Client: The target is an Rrf2 family transcriptional regulator from Bacteroidota.

Target sequence: MLSNTCKYAIRAVIYLAVNDEEGKKIGIKQISKDLDIPTPFLGKILQSLAKQKLLKSTKGPHGGFSIGRVASEITLYDIVSIIDGSDVFTNCLIGMHSCKSNGKEGYACPVHDQYSSIRKQMFEFFSTETIEKILSNMEEKSDYIKL

Starting binder sequence: GRRRRLTRRGRRARRRRLRRIFKRMNKSKNFKDLFFDFIMFLPLKRILVRNFGMSEAQADRAAAAAMRRARRARQ

The two are predicted to dock like this:
């Protein structure tokens, strides 16, 4: 499973992508209100993403955040690697612990082959799923989303 | 150019639609969990088709049911 911090980060990036207007940035209080994310957590997330140029930021009373890359060039992997580091996809992408693959004391998971295939597909998905693809899926599946 | 005007108008209309959809998603009391169920729908469907031999229609139904069960388990 993704960490809660990564989930907040993905929501924040999508928010900024759909609310993007040239020359305008959105203040952290507004983002916090619209996403229902506590400002301290949101501030750390937005600063981390801005440091890596995924977002743009401006200080001051008229400052805020905006998307800093084209939505088709931002993958879920980009966000997760900034927030949780690159090791998340080799060790515990969906909350599972690493399986030791040798011996009984280095117990191999009974579903190791199926799990390895699933992990590879999840890694492939995160590495190819862009913000633009997520937006397109939102348009296509909007009546599927129960809200 | 003409082509630029049509593209710009089309982008604005699309953004308005996406803002409405995303705002509806954010109104749910359990939005933070439901949103990630939506994101995970597509890779779960692909696994069910590729690894478990389901048809697209079977995978759609199974993936949707799995997302509903996971949502209930998180409550």
């Amino acid at each position: 499973m993704l960490s809660n911090t990564c989930k907040y980060a993905i929501r924040a990036v999508i928010y900024l992508a759909v609310n993007d207007e040239e020359g305008k940035k959105i203040g952290i209080k507004q983002i916090s209100k619209d996403l229902d994310i506590p400002t301290p957590f949101l501030g750390k997330i937005l600063q981390s993403l801005a440091k890596q140029k995924l977002l743009k930021s401006t200080k001051g009373p008229h400052g805020g955040f905006s998307i800093g890359r084209v939505a088709s060039e931002i993958t879920l992997y980009d966000i997760v690697s900034i927030i949780d580091g690159s090791d998340v996809f080799t060790n515990c992408l969906i909350g599972m612990h690493s399986c030791k693959s040798n011996g009984k004391e280095g117990y191999a998971c009974p579903v190791h082959d199926q799990y390895s295939s699933i992990r590879k597909q999840m890694f492939e998905f995160f590495s190819t799923e862009t913000i633009e693809k997520i937006l397109s899926n939102m348009e296509e599946k909007s009546d599927y989303i129960k809200l | 150019g003409r082509r630029r005007r049509l593209t710009r108008r089309g982008r604005r209309a699309r953004r308005r639609r996406l803002r409405r959809i995303f705002k509806r998603m954010n109104k749910s009391k359990n939005f933070k969990d439901l949103f990630f169920d939506f994101i995970m729908f597509l890779p779960l469907k692909r696994i069910l088709v590729r690894n478990f031999g389901m048809s697209e229609a079977q995978a759609d139904r199974a993936a949707a049911a799995a997302m509903r069960r996971a949502r209930r388990a998180r409550q």

Consultant: Every structure and every verdict on binding here comes from computed predictions, not measurements.

Client: The first candidate combines p.Leu18His and p.Phe36Leu. In binder helix 1, Leu18 rests against the target's Val18, Leu135, Met138 and Glu139; in helix 2, Phe36 meets its Leu2, Lys7 and Ile10. What happens?

Consultant: It scores below the starting design, which remains the current lead. The complex has no reliable placement, so the new contacts are unknown. Polar histidine may suit that largely greasy patch poorly, and leucine offers less surface than phenylalanine, but either substitution could be responsible.

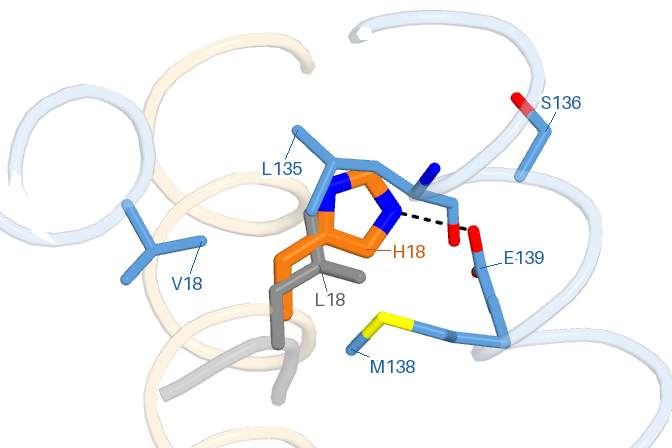
The binder's p.Leu18His beside target Val18, Leu135, Met138 and Glu139, with the old side chain gray, the new one orange and target residues blue. Each close-up shows one of several predicted models, with close polar atoms joined by dashes; the description keeps to bonds found in a majority of the models.

Client: What about p.Phe22His with p.Asn51Asp? Phe22, in helix 1, sits among the target's Ile14, Tyr15, Leu35 and Met138. Asn51, in helix 2, hydrogen-bonds to target Ser117 and Gln121.

Consultant: The predicted effect is negative, again without a trustworthy binding arrangement. Histidine brings polarity to a hydrophobic cluster, while aspartate adds charge and cannot donate hydrogen bonds as an amide does. Both are plausible costs.

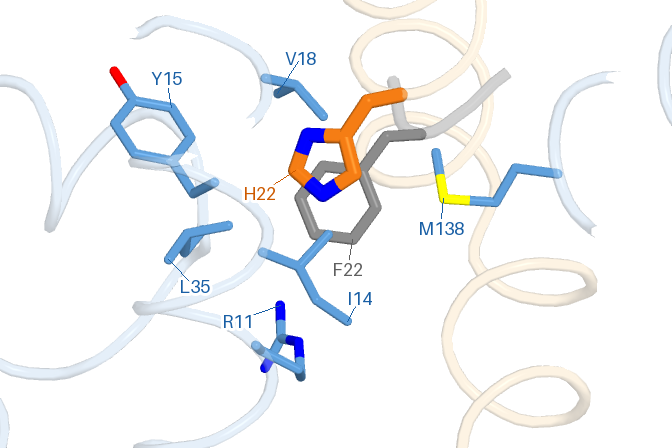
The p.Phe22His substitution with target Ile14, Tyr15, Leu35 and Met138.

Client: Take p.Phe31Pro and p.Lys45Arg, both in helix 2. Phe31 leans on the target's Arg11, and Lys45 has no lasting partner.

Consultant: The modelled interaction gets much stronger, and this becomes the current lead. Pro31 still touches Arg11, while Arg45 finds no regular contact. Elsewhere, binder Arg19 gains a salt bridge to target Glu21, Asn26 a hydrogen bond to the target's Asp34 backbone, and Lys32 a contact with target Asn4. Proline may steady the start of the helix and position its neighbours, though this pair cannot assign the credit.

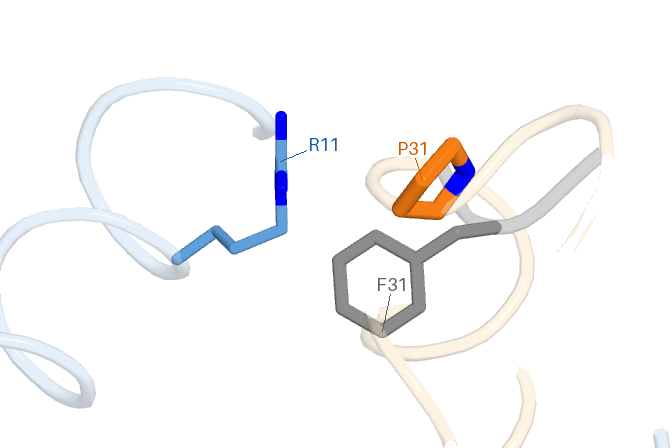
The p.Phe31Pro substitution beside target Arg11.

Client: How do p.Lys32Leu and p.Asp33Leu fare? In helix 2, Lys32 lies along the target's Asn4, Lys7 and Tyr8, and Asp33 forms a salt bridge with that Lys7.

Consultant: This candidate scores far below the current lead. Leu32 touches Lys7, Tyr8 and Arg11, but Leu33 has no stable contact, and binder Asn26 loses its bond to the target backbone. Two hydrocarbon side chains probably serve this polar, positively charged surface badly, since neither can replace the salt bridge.

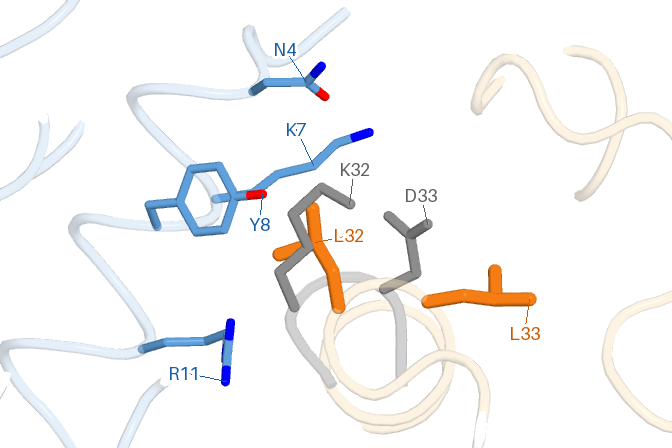
The p.Lys32Leu and p.Asp33Leu substitutions with target Asn4, Lys7, Tyr8 and Arg11.

Client: And p.Leu34Trp with p.Asp60Leu? Leu34, in helix 2, only grazes target Ile145, and Asp60, in helix 3, just brushes target Tyr144.

Consultant: The modelled interaction gets weaker. Trp34 still hardly reaches Ile145. Leu60 settles against Tyr144, but binder Phe22 loses touch with target Arg11, and Phe38 with target Lys141. Extra hydrophobic surface at the edge may come at the expense of the fit further in.

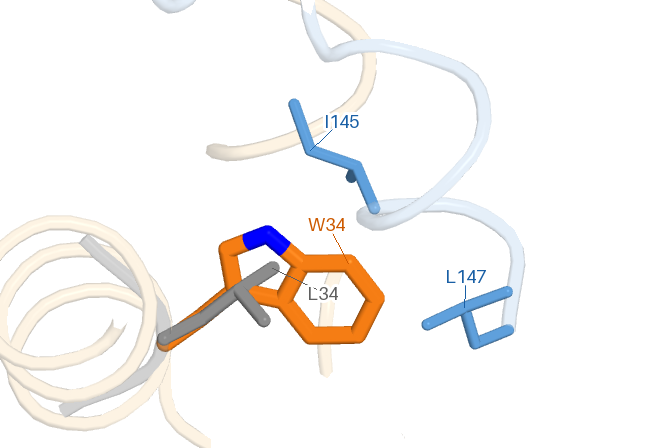
The p.Leu34Trp substitution near target Ile145 and Leu147.

Client: What does p.Arg24Trp do alone? Arg24, in helix 1, touches Leu147 at the target's C-terminus.

Consultant: Its predicted effect is strongly negative. Tryptophan contacts both Ile145 and Leu147, yet binder Arg19 and Asn26 lose their hydrogen bonds to the target backbone, and Phe22 leaves target Arg11. A flexible, charged side chain may fit this rim better than a hydrophobic one. Gaining a local contact is no guarantee of a better interface.

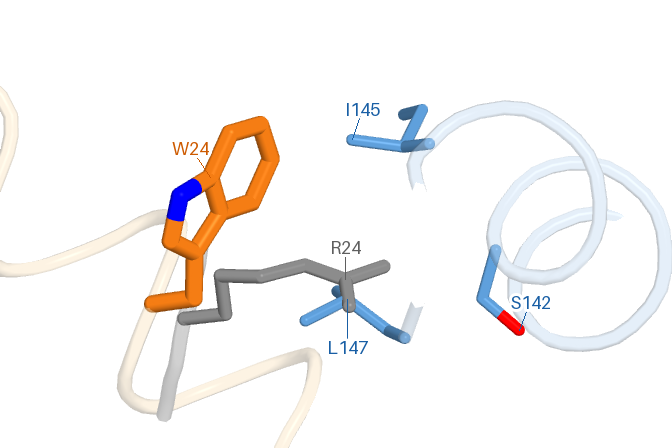
The p.Arg24Trp substitution with target Ser142, Ile145 and Leu147.

Client: Consider p.Pro31Phe with p.Phe36Val. Pro31 rests on the target's Arg11, and Phe36 on its Leu2 and Lys7.

Consultant: The score falls far below the current lead's. Phe31 makes no persistent contact, and Val36 reaches only Lys7. Binder Phe35 picks up target Ile10, but Lys32 loses target Asn4 and Tyr8, and the bridge from Arg19 to target Glu21 goes. Removing proline and shortening residue 36 could each loosen this end of helix 2.

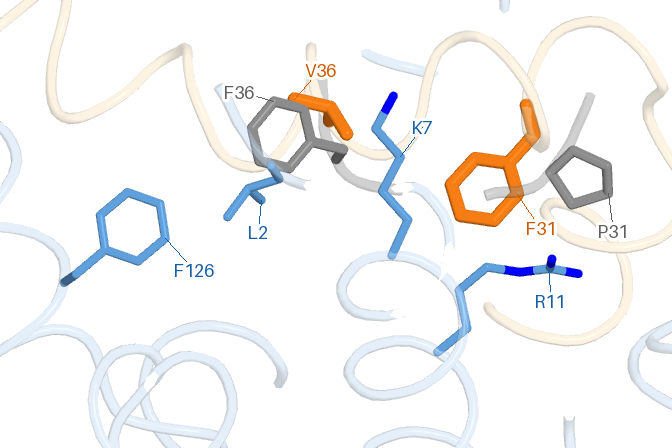
The p.Phe36Val and p.Pro31Phe substitutions with target Leu2, Lys7 and Arg11.

Client: What comes of p.Asp33Ala and p.Leu42Phe, in helix 2? Asp33 pairs with target Lys7, while Leu42 skims target Asn137 and Lys141.

Consultant: Together they weaken the modelled interaction. Phe42 makes fuller contact with Asn137 and Lys141, and binder Asp60 gains a hydrogen bond to target Tyr144. However, Ala33 has no partner, and binder Phe22 and Pro31 both leave target Arg11. The missing salt bridge may outweigh the added packing, although phenylalanine could itself be unhelpful.

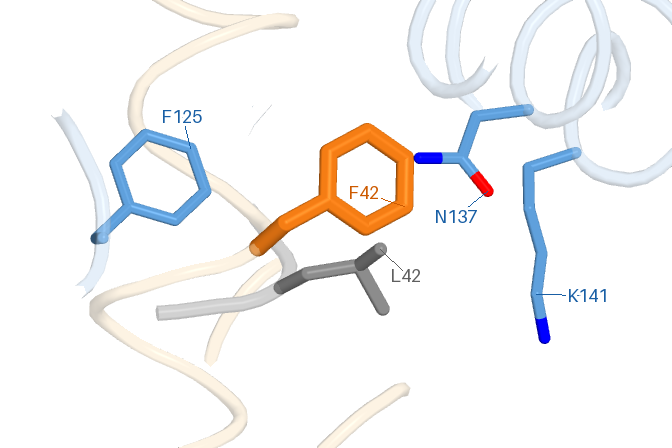
The p.Leu42Phe substitution with target Phe125, Asn137 and Lys141.

Client: How about p.Lys32Phe and p.Leu34Pro? Lys32 meets the target's Asn4, Lys7 and Tyr8, and Leu34 lightly touches its Ile145.

Consultant: The pair scores below the current lead. Phe32 keeps the same neighbours, but Pro34 drops away from the target. Binder Asp33 also loses its bridge to Lys7, and Phe36 its contact with target Leu2. Proline lacks a backbone NH and may distort the helix this far along, though the loss of lysine could matter too.

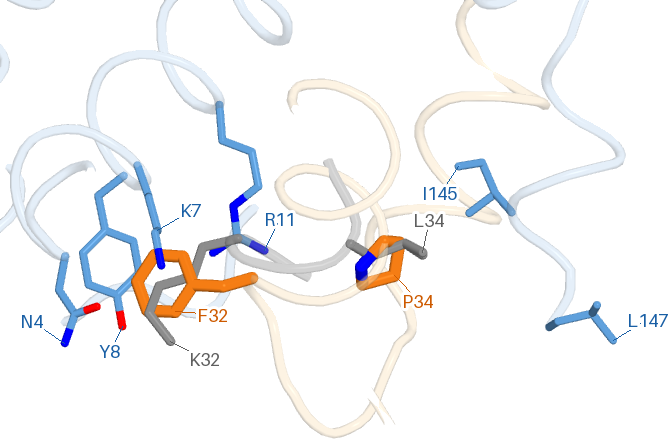
The p.Lys32Phe and p.Leu34Pro substitutions with target Asn4, Lys7, Tyr8 and Ile145.

Client: What about p.Pro31Lys by itself, replacing the proline against target Arg11?

Consultant: The modelled interaction gets much weaker. Lys31 forms a salt bridge with target Asp36, but binder Phe22 loses target Arg11, Lys32 loses Asn4, and Ile39 loses Phe125. This single substitution shows that residue 31 matters to the prediction, and supports the idea that proline's rigidity organises the surrounding contacts.

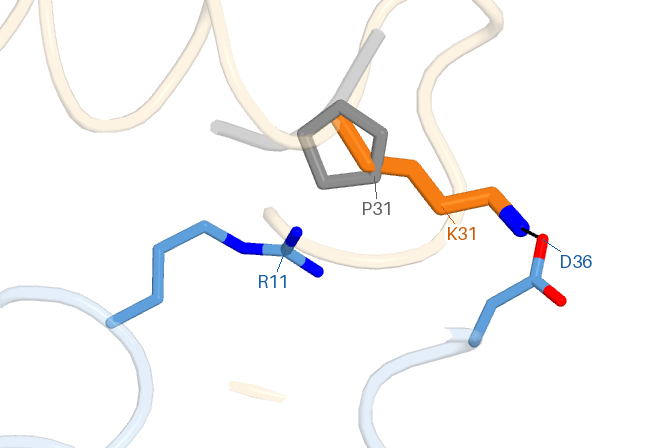
The p.Pro31Lys substitution with target Arg11 and Asp36.

Client: Take p.Phe41Met with p.Arg46Gln, both in helix 2. Phe41 lies against target Tyr144, and Arg46 is only just in reach of target Gln121 and Phe125.

Consultant: The predicted effect is positive, so both carry forward in the current lead. Met41 has no consistent contact, and Gln46 merely brushes Gln121. An unfavourable approach between binder Arg74 and target Lys7 disappears, but so do some useful contacts. Less positive charge might help this arginine-rich binder, though the contacts do not clearly explain the gain.

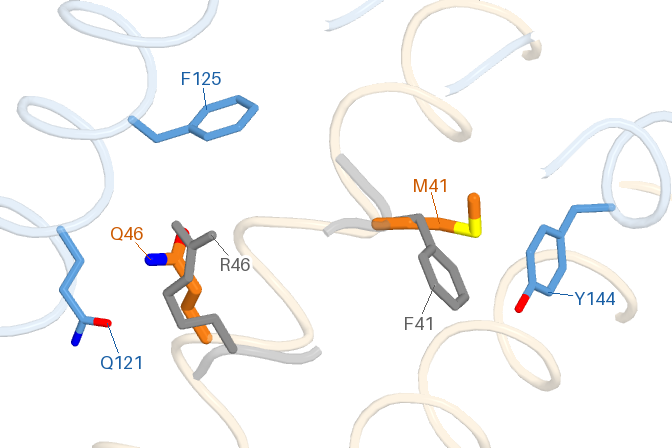
The p.Arg46Gln and p.Phe41Met substitutions with target Gln121, Phe125 and Tyr144.

Client: And p.Arg24Val? In the current lead, Arg24 only grazes the target's Ser142, Lys146 and Leu147.

Consultant: It scores below that design. Valine makes only a glancing contact with Ile145, which explains little. Since small and large hydrophobic residues both lose here, arginine's polarity or flexibility probably matters. Valine is also a poorer helix former.

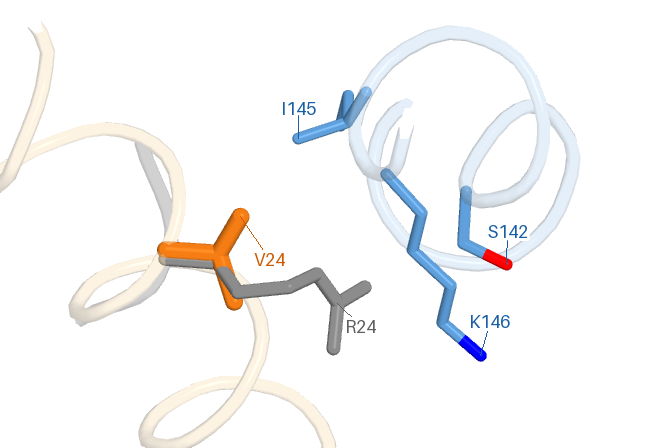
The p.Arg24Val substitution with target Ser142, Ile145 and Lys146.

Client: What happens with p.Ile39Trp? Ile39, in helix 2, nestles against the target's Phe125 and Ile134.

Consultant: The predicted effect is large and negative. Trp39 contacts Ile10 in place of those partners. Binder Asn26 and Asn51 lose hydrogen bonds to the target, and Lys32 loses target Lys7. The indole ring is probably too big for this site and shifts the binder.

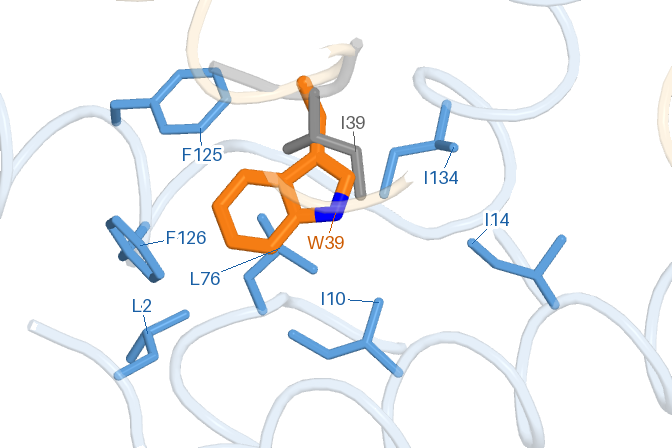
The p.Ile39Trp substitution with target Ile10, Leu76, Phe125 and Ile134.

Client: How does p.Pro43Phe fare? Pro43 sits within helix 2, against the target's Met122 and Phe125.

Consultant: It scores above the current lead and takes its place. Phe43 keeps both partners and adds Gln121. Binder Phe22 gains target Val18, Met25 gains Met138, and Ile39 trades Phe125 for Leu76, while Met40 and Ile47 each lose a contact. The ring probably covers this hydrophobic patch better, and restoring a backbone NH may help in mid-helix, where proline is usually less welcome than near the start.

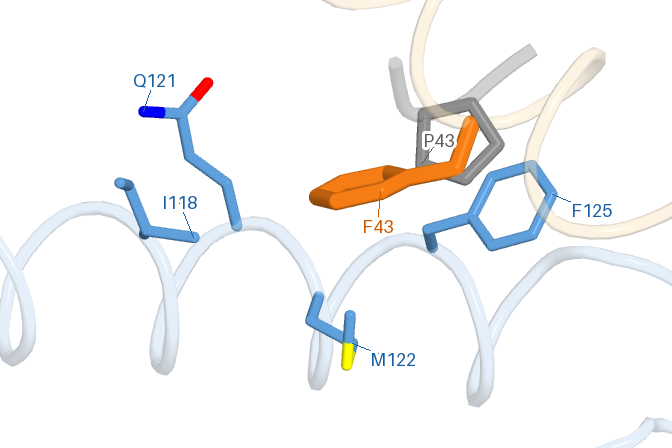
The p.Pro43Phe substitution with target Ile118, Gln121, Met122 and Phe125.

Client: What about p.Phe35Gly? Phe35, in helix 2, presses against the target's Arg11 and Ile14.

Consultant: The modelled interaction weakens sharply. Glycine scarcely reaches Arg11, and the binder's Pro31 and Lys32 lose target Arg11 and Asn4 respectively. A new bridge from binder Arg15 to target Glu21 does not compensate. Removing the ring likely leaves a gap, and glycine may also loosen the helix.

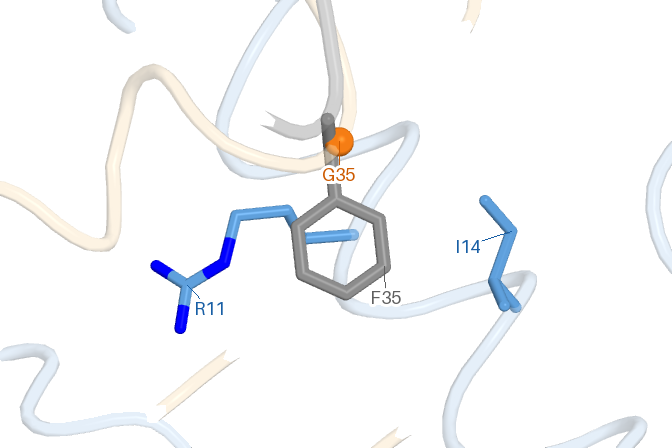
The p.Phe35Gly substitution with target Arg11 and Ile14.

Client: And p.Asp33Asn with p.Phe38Leu? Asp33 bridges to target Lys7, while Phe38, also in helix 2, spans the target's Asn137, Met138 and Ile145.

Consultant: The predicted effect is negative. Asn33 holds Lys7 through a hydrogen bond without the charge pairing, and Leu38 retains only Ile145. Each conservative substitution gives something up, so either or both may account for the decline.

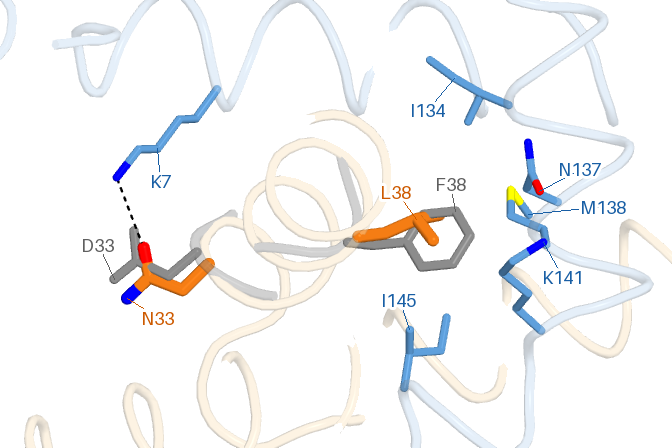
The p.Phe38Leu and p.Asp33Asn substitutions with target Lys7, Asn137, Met138 and Ile145.

Client: Which design is best overall?

Consultant: The one carrying p.Phe31Pro, p.Phe41Met, p.Pro43Phe, p.Lys45Arg and p.Arg46Gln. It scores far above the start, with a confidently predicted interface.

Final sequence: GRRRRLTRRGRRARRRRLRRIFKRMNKSKNPKDLFFDFIMMLFLRQILVRNFGMSEAQADRAAAAAMRRARRARQ

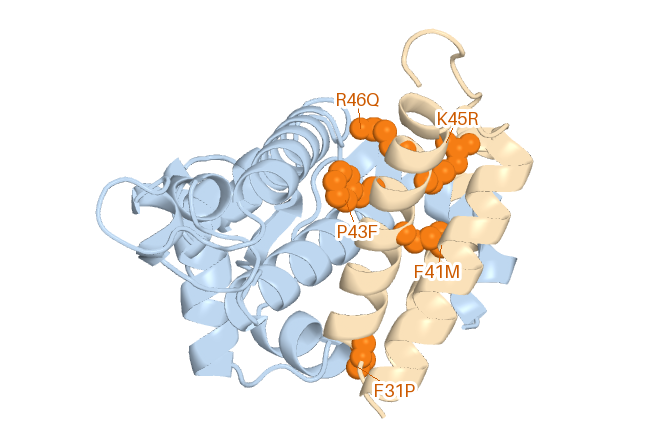
The whole final complex, with the target pale blue, the binder pale orange and side chains that differ from the start as orange spheres.

Client: What does this target want from a binder?

Consultant: The predictions favor a well-fitted hydrophobic core. Single substitutions support a binder phenylalanine at 35 against target Arg11 and Ile14, another at 43 against Met122 and Phe125, a compact isoleucine at 39 near Leu76 and Ile134, and proline at 31. Binder Leu18, Phe22, Phe36 and Phe38 also look worth keeping, though they change only in pairs of substitutions.

Around that core, the predictions favor polar and charged residues: binder Asp33 facing target Lys7, Lys32 beside Asn4 and Tyr8, and Arg24 at the rim near Ser142. The final model also pairs binder Arg14 and Arg17 with target Glu139, Arg19 with Glu21, and Arg50 with Glu124, though no candidate tests those directly. The predictions argue against hydrophobic residues at 24, excess bulk at 39, stripping the side chain from 35 and, less certainly, polar residues at 18 and 22 or a neutral one at 33.